The target is methylated-DNA--protein-cysteine methyltransferase from a Saprospiraceae bacterium.

Target sequence: MQSPTYFDFISSPIGFWTVEANDSAITAIKYDKNKPHILINPSSITDRAKQQLIEYFDNERTTFDLPLNTSEYSSFYKAVWSAVEEIPYGKTSSYSQVAHHINNPKSVRAVGMANGKNPFPIIIPCHRVIGKDNSLTGYASGIKIKKWLLEHEGSIPVQKMLFE

Starting nanobody, numbered sequentially along the chain: QVQLVESGGGSVQAGGSLRLSCAASGVTGIIGRMGWFRQAPGKQREFVAAIIRSGSYTYYADSVKGRFTITRDNAKNTMYLQMDSLKPEDTAVYYCNARVREDPDTRDDYWGQGTQVTVSS

Computed backbone of the complex, before any changes:
């Protein structure tokens, strides 16, 4: 894995998102519920990613135009992430639909694993892959974040919390 | 270099049909997901339909399910939207969209200039 040279982060309604990049591409997006303690070293690429993420959280952007470095990942992981990228904003797909999309219908469990190992959350929209029964599993940043993102995109209704 | 050109828009009475086409040119990579969006006067652009690269899965806005059908012909780099049972609220400029990957790390969205669809009551 190539070490990142550039770092920055944004605040969002659900916490903080660190953007890591090299000279040519984004290398990771990382969630933190608390403000990260990092030495910021921005670049034009991290600036673009920050602006697009801000726009996404402000409901002003539904797709991303950013270079992503996937060179160190297996062909299977890249295939899964490529298929996940095709799921439109505000829509969802099942793990089995993704497995069929990559012409490997028996790989549903491995698809779930690859979806959970996504280094580019939000940009590669792994939160849009759900269980056939609408179960929310296999998200790297946790189920609460996945639910929030789906509600934000309007693909599931906002649920009221019930208190006693 | 990548250009998307819509065609097939026009005026039709409510209940009528139109078929939109979107032809892609200048593509040096892989065209992934293609889709249609629309924008009515004074409104935000909204999603209408999308189709994945293989053509085997499609997505529709709830407002058009059962009335619109999206298809694609990868040999011609062309996508189609069959619009049946048209309603006045379908009146909008329709934009085609394509996600193009020129290499494994690069991905860009391209948009057409739009085609007007007008449905009169």
């Amino acid at each position: 894995m190539q070490s990142p040279t550039y770092f920055d982060f944004i605040s969002s309604p659900i916490g903080f998102w660190t953007v890591e990049a090299n000279d040519s591409a984004i290398t990771a997006i990382k969630y933190d519920k608390n403000k990260p303690h990092i030495l910021i070293n921005p670049s034009s690429i991290t600036d673009r990613a920050k602006q697009q993420l801000i726009e996404y959280f402000d409901n002003e952007r539904t797709t991303f135009d950013l270079p992503l470095n996937t060179s160190e990942y297996s062909s299977f992981y890249k295939a899964v992430w490529s298929a996940v990228e095709e799921i439109p904003y505000g829509k969802t797909s099942s793990y089995s639909q993704v497995a069929h999309h990559i012409n490997n219908p028996k790989s549903v469990r491995a698809v779930g694993m690859a979806n959970g190992k996504n280094p580019f959350p939000i940009i590669i929209p792994c939160h849009r892959v759900i269980g056939k029964d609408n179960s929310l599993t296999g998200y790297a940043s946790g189920i609460k974040i996945k639910k929030w993102l789906l509600e934000h995109e309007g693909s599931i209704p906002v649920q009221k919390m019930l208190f006693e | 270099q990548v250009q998307l050109v819509e065609s097939g828009g026009g005026s039709v009475q409510a209940g009528g049909s139109l078929r939109l086409s979107c032809a892609a040119s200048g593509v040096t990579g892989i065209i992934g997901r293609m889709g249609w969006f629309r924008q009515a006067p004074g409104k935000q652009r909204e999603f209408v339909a999308a189709i994945i690269r293989s053509g085997s899965y499609t997505y529709y806005a709830d407002s058009v399910k059962g009335r619109f059908t999206i298809t694609r012909d990868n040999a011609k780099n062309t996508m189609y939207l069959q619009m049946d049972s048209l309603k006045p609220e379908d009146t909008a400029v329709y934009y085609c969209n394509a996600r193009v990957r020129e290499d494994p790390d690069t991905r860009d969205d391209y948009w057409g200039q739009g085609t007007q669809v007008t449905v009169s009551s």

All structures and binding effects here come from computation rather than measurement.

The G32M variant is predicted to bind far less tightly than the starting design. G32, in CDR1, only grazes the target's E86, and with methionine the model cannot place the binder reliably. There may be no room for a long side chain here.

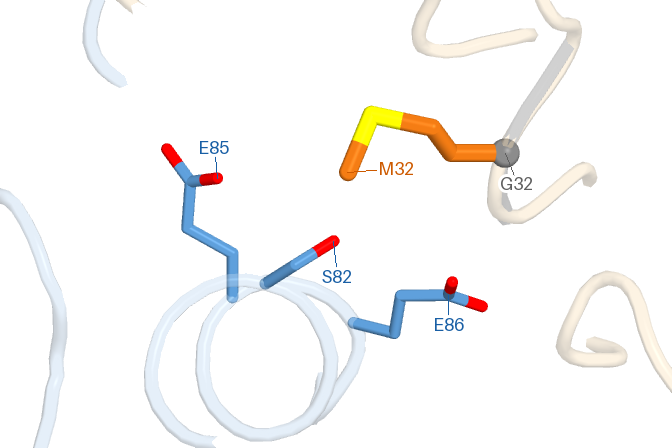
G32M overlaid on the earlier pose near target S82, E85 and E86, with the old residue gray, the new one orange and the target's residues blue. Here and below, any dashes link polar atoms that lie close in one sampled model; some don't hold up in repeat predictions, and the text doesn't count them.

For R99S+P104R+R107Q, the prediction is that binding deteriorates sharply. In CDR3, R99 hydrogen-bonds to the target's F64 backbone, R107 lies against target L68 and forms a salt bridge with E85, and P104 has no stable partner. The variant has no dependable binding mode. Losing the charge pair is a plausible cause, but the three mutations cannot be separated.

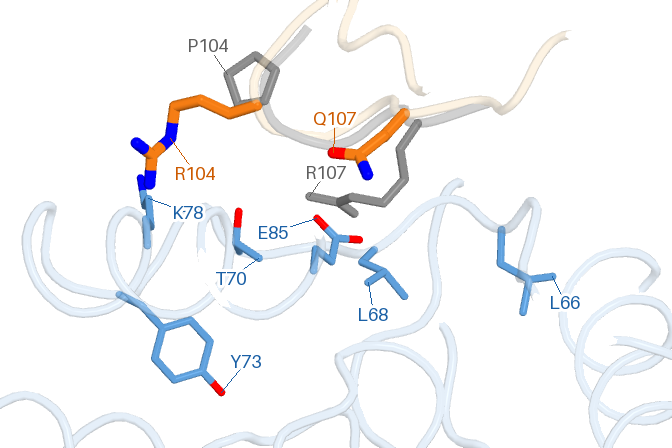
R107Q and P104R overlaid on the earlier pose, near target L68, K78 and E85.

On this prediction, Y57L makes binding stronger. The CDR2 tyrosine rests on the target's Q97 and H100. Leucine keeps only Q97, while the binder's S54 gains a hydrogen bond to target H101, so the smaller side chain may let the loop settle better against this helix. The variant becomes the working design.

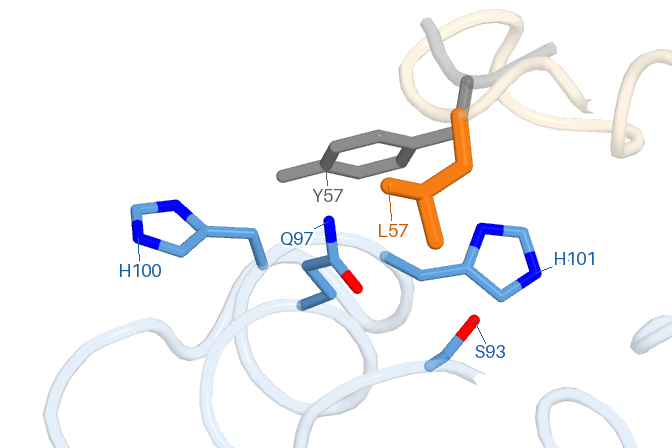
Y57L beside target Q97, H100 and H101.

With I52V+S56R+T106R in place, the binder is predicted to outbind the working design. In CDR2, valine retains isoleucine's packing on target E86 and H101. Where S56 had no steady contact, arginine reaches target H100, H101 and N103 and hydrogen-bonds to the H101 backbone. Position 106 in CDR3 has no regular partner before or after. The binder's L57 also picks up H101, and its R99 forms a salt bridge with target E85. The added reach at 56 is an appealing explanation, though it is not tested alone. All three mutations carry forward.

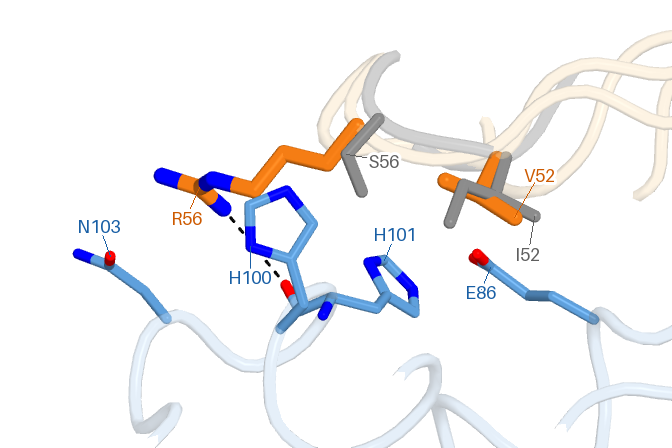
I52V and S56R with target E86, H100, H101 and N103.

R56Y+R99I leaves predicted binding essentially unchanged. Tyrosine still covers target H100 and H101 but gives up N103 and the hydrogen bond. Isoleucine just brushes target E85, losing both the salt bridge and the bond to F64. Elsewhere in the binder, R33 gains a backbone hydrogen bond to target E86, and L57 slips off H101. Neither arginine appears indispensable, but the working design keeps both.

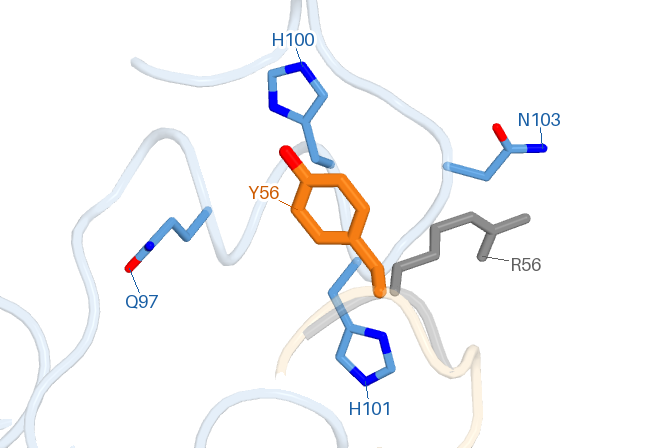
R56Y near target H100, H101 and N103.

Once Y59H is made, the binder is expected to grip the target far more loosely than the working design does. Y59, in CDR2, lies across the target's I87, P88 and K91 and hydrogen-bonds to S93. Histidine yields no convincing complex, perhaps because its smaller, more polar ring covers this patch poorly.

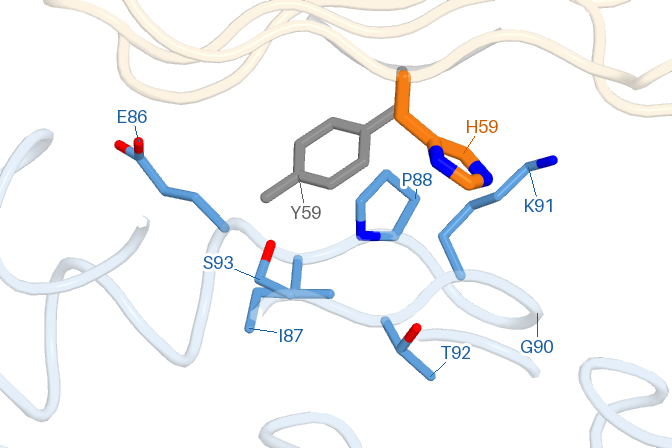
Y59H overlaid on the earlier pose, near target I87, P88, K91 and S93.

The R33K+R101I+D108P variant binds much less tightly than the working design in the model. R33, in CDR1, packs against target E86 and hydrogen-bonds to its backbone. In CDR3, R101 bonds to target S82, and D108 sits near the like-charged target D65. The variant's placement is uncertain. Lost hydrogen bonds or a loop constrained by proline could each be responsible.

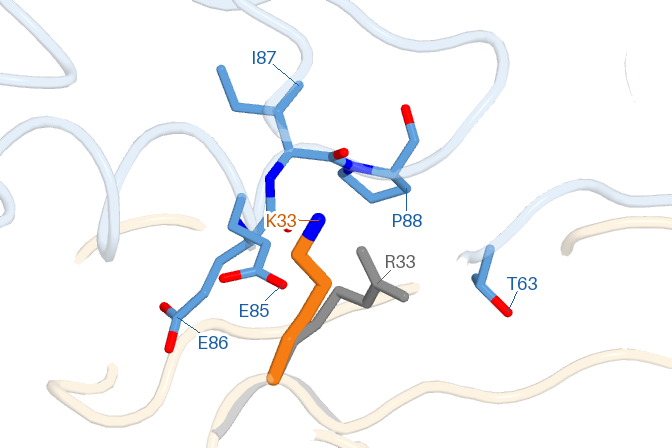
R33K overlaid on the earlier pose, near target E85, E86 and P88.

The computed result for V52Y is that binding deteriorates badly. Valine nestles against the target's E86 and H101, whereas tyrosine leaves the model without a trustworthy arrangement. A space that accepts valine or isoleucine is probably too tight for an aromatic ring.

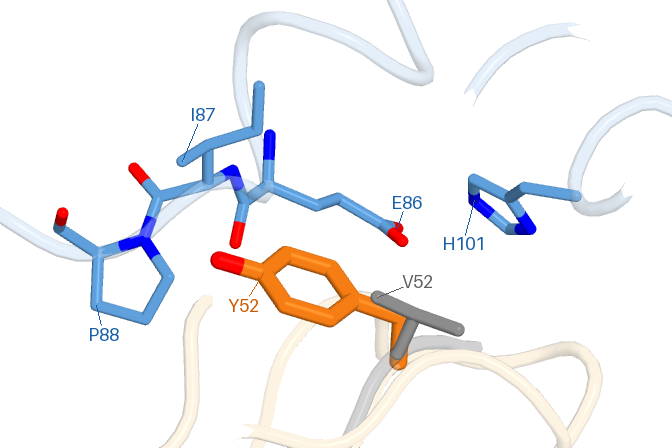
V52Y overlaid on the earlier pose, near target E86 and H101.

On this prediction, E102V+D108L makes binding stronger. Position 102 in CDR3 makes no lasting contact as either residue. At 108, an aspartate close to the target's D65 becomes a leucine that packs against it, which plausibly relieves repulsion, although E102V may contribute too. The binder's R33 adds a backbone hydrogen bond to target E86, R99 packs on target E85, and R106 comes near the like-charged target R48. Both mutations join the working design.

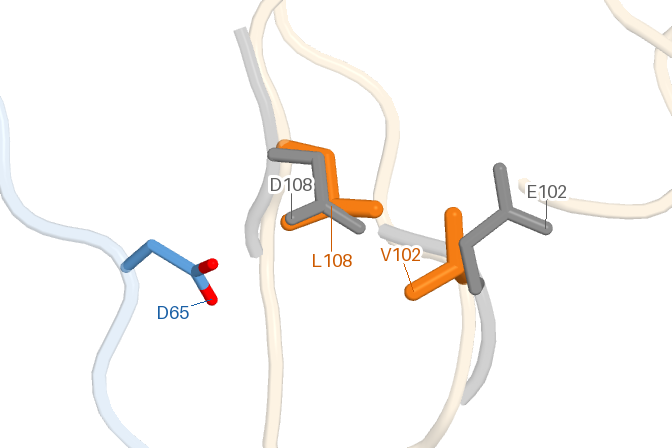
D108L and E102V, with target D65.

With Y59R+D105G in place, the binder is predicted to underperform the working design by a wide margin. The mutations replace the ring covering target I87, P88 and K91 and remove the side chain of CDR3 residue D105, which rests on target P67 and L68 and shares a backbone hydrogen bond with L68. No reliable complex emerges. The earlier histidine result makes position 59 suspect, but glycine could also loosen CDR3.

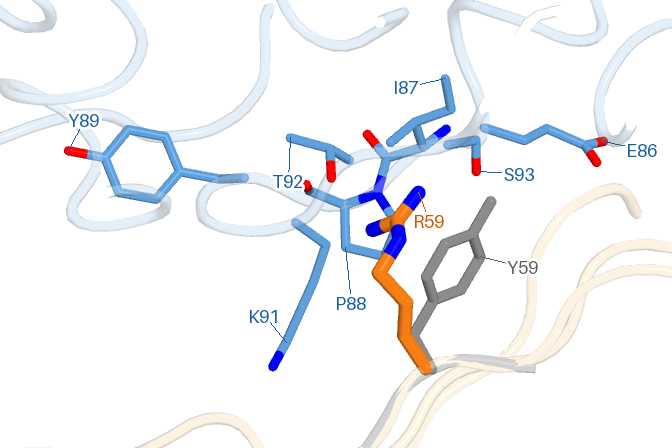
Y59R overlaid on the earlier pose, near target I87, P88, K91 and S93.

R53L leaves computed binding about where it is. This CDR2 residue hydrogen-bonds to the target's E86 through its own backbone, which leucine does equally well. That likely explains why the charge is dispensable. The working design retains R53.

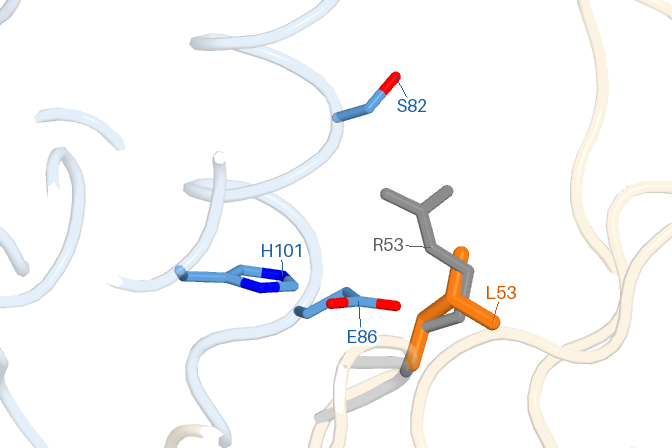
R53L near target S82, E86 and H101.

Once V52R is made, the modelled grip on the target is far looser than the working design's. Valine's packing on target E86 and H101 gives way to an unresolved binding mode. Arginine could in principle pair with the glutamate, but, like tyrosine, it seems too large for the site.

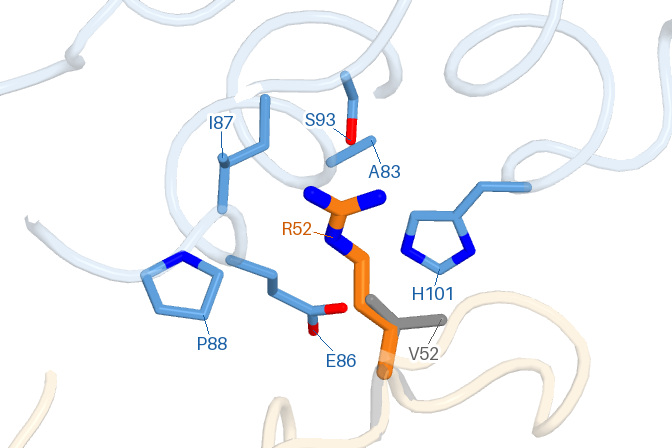
V52R overlaid on the earlier pose, near target E86 and H101.

The Y59H variant, now made on the updated working design, is predicted to bind far less tightly than that design. This time its contacts can be read: histidine keeps target P88, K91 and the S93 hydrogen bond, adds a bond to the T92 backbone, and loses I87. The binder's R106 gains a salt bridge to target D65, while R99 stops packing on target E85. The new polar contacts apparently cannot replace tyrosine's broader coverage.

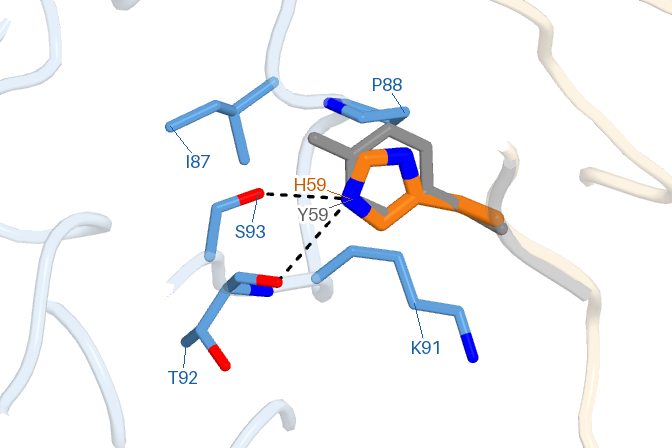
Y59H with target I87, P88, K91, T92 and S93.

For R33I+D109E, predicted binding deteriorates steeply. Isoleucine still touches target E86 and P88 but loses both of arginine's hydrogen bonds to E86. In CDR3, D109 packs and hydrogen-bonds with target T63, which the longer glutamate hardly reaches. The binder also loses R107's bond to target S82, R99's packing on E85 and R106's proximity to R48. The missing hydrogen bonds probably matter, though neither mutation can be singled out.

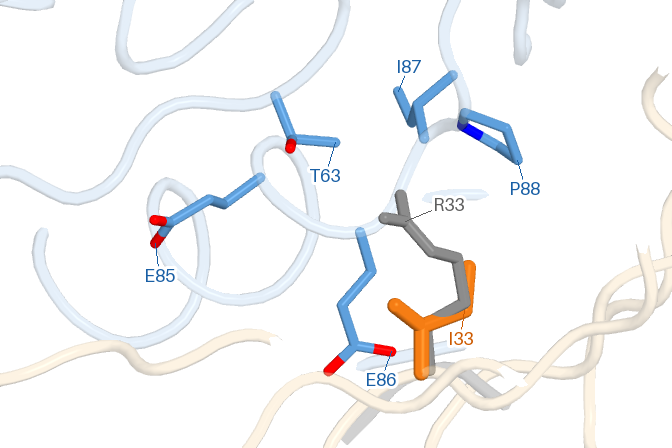
R33I near target E85, E86 and P88.

On this prediction, R53K+D105Y makes binding no different to speak of. Lysine preserves the backbone bond to target E86. Tyrosine keeps the backbone bond to target L68 and the contact with P67, trading packing on L68 for A25 and N69. Both positions seem to work largely through their main chains. Neither mutation is adopted.

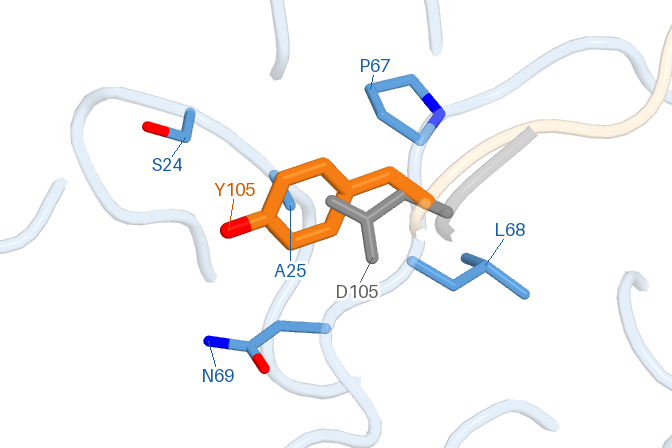
D105Y with target A25, P67, L68 and N69.

With Y59I+R99S+R106Y in place, the binder is expected to fall far short of the working design. Beforehand, Y59 spans the patch around target P88, R99 engages target F64 and E85, and R106 rests on target P67 near R48. Afterwards, the model finds no credible placement. Since R99 was replaced earlier without an overall penalty, losing Y59 is a likely contributor, although this variant does not isolate it.

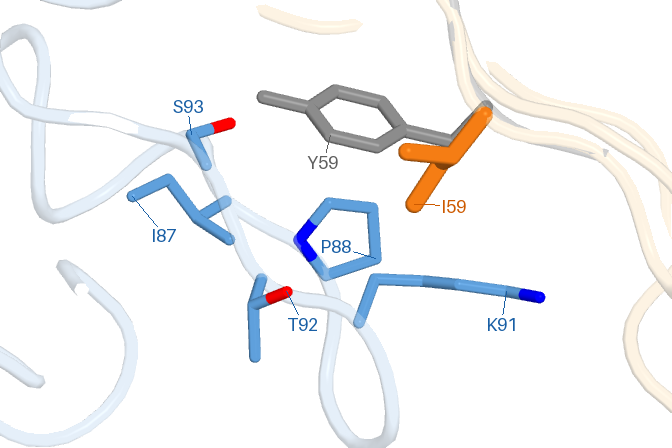
Y59I overlaid on the earlier pose, near target I87, P88, K91 and S93.

The best design overall carries I52V+S56R+Y57L+E102V+T106R+D108L. It is predicted to bind far better than the starting nanobody, with a confidently modelled interface.

Final sequence: QVQLVESGGGSVQAGGSLRLSCAASGVTGIIGRMGWFRQAPGKQREFVAAIVRSGRLTYYADSVKGRFTITRDNAKNTMYLQMDSLKPEDTAVYYCNARVRVDPDRRLDYWGQGTQVTVSS

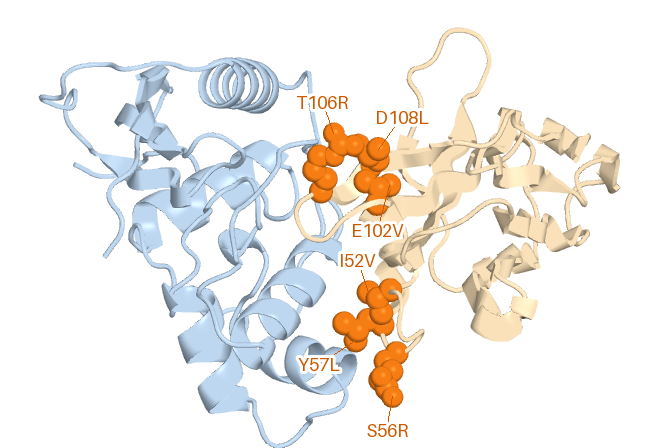
The final complex, with the target pale blue, the binder pale orange and side chains that differ from the start as orange spheres.

Against this target, the predictions favor a binder that covers the stretch from E85 to S93 and the helix bearing Q97, H100 and H101. The binder's position 59 wants tyrosine, to span target I87, P88 and K91 and bond to S93, with framework F47 and Y60 contacting the same loop. Position 52 wants a compact hydrophobic residue against target E86 and H101, and 32 is best left as glycine. Leucine is preferred to tyrosine at 57, and a large side chain such as arginine or tyrosine suits 56.

The binder's R33, R107 and D109 are worth keeping for their polar contacts with target E86, E85 and T63, respectively, though each was changed only alongside other mutations. On similarly indirect evidence, leucine suits 108 better than an acid facing target D65. Positions 53 and 105 offer more freedom, provided their backbone hydrogen bonds survive. The clearest things to avoid are bulk at 32 or 52 and loss of the tyrosine at 59.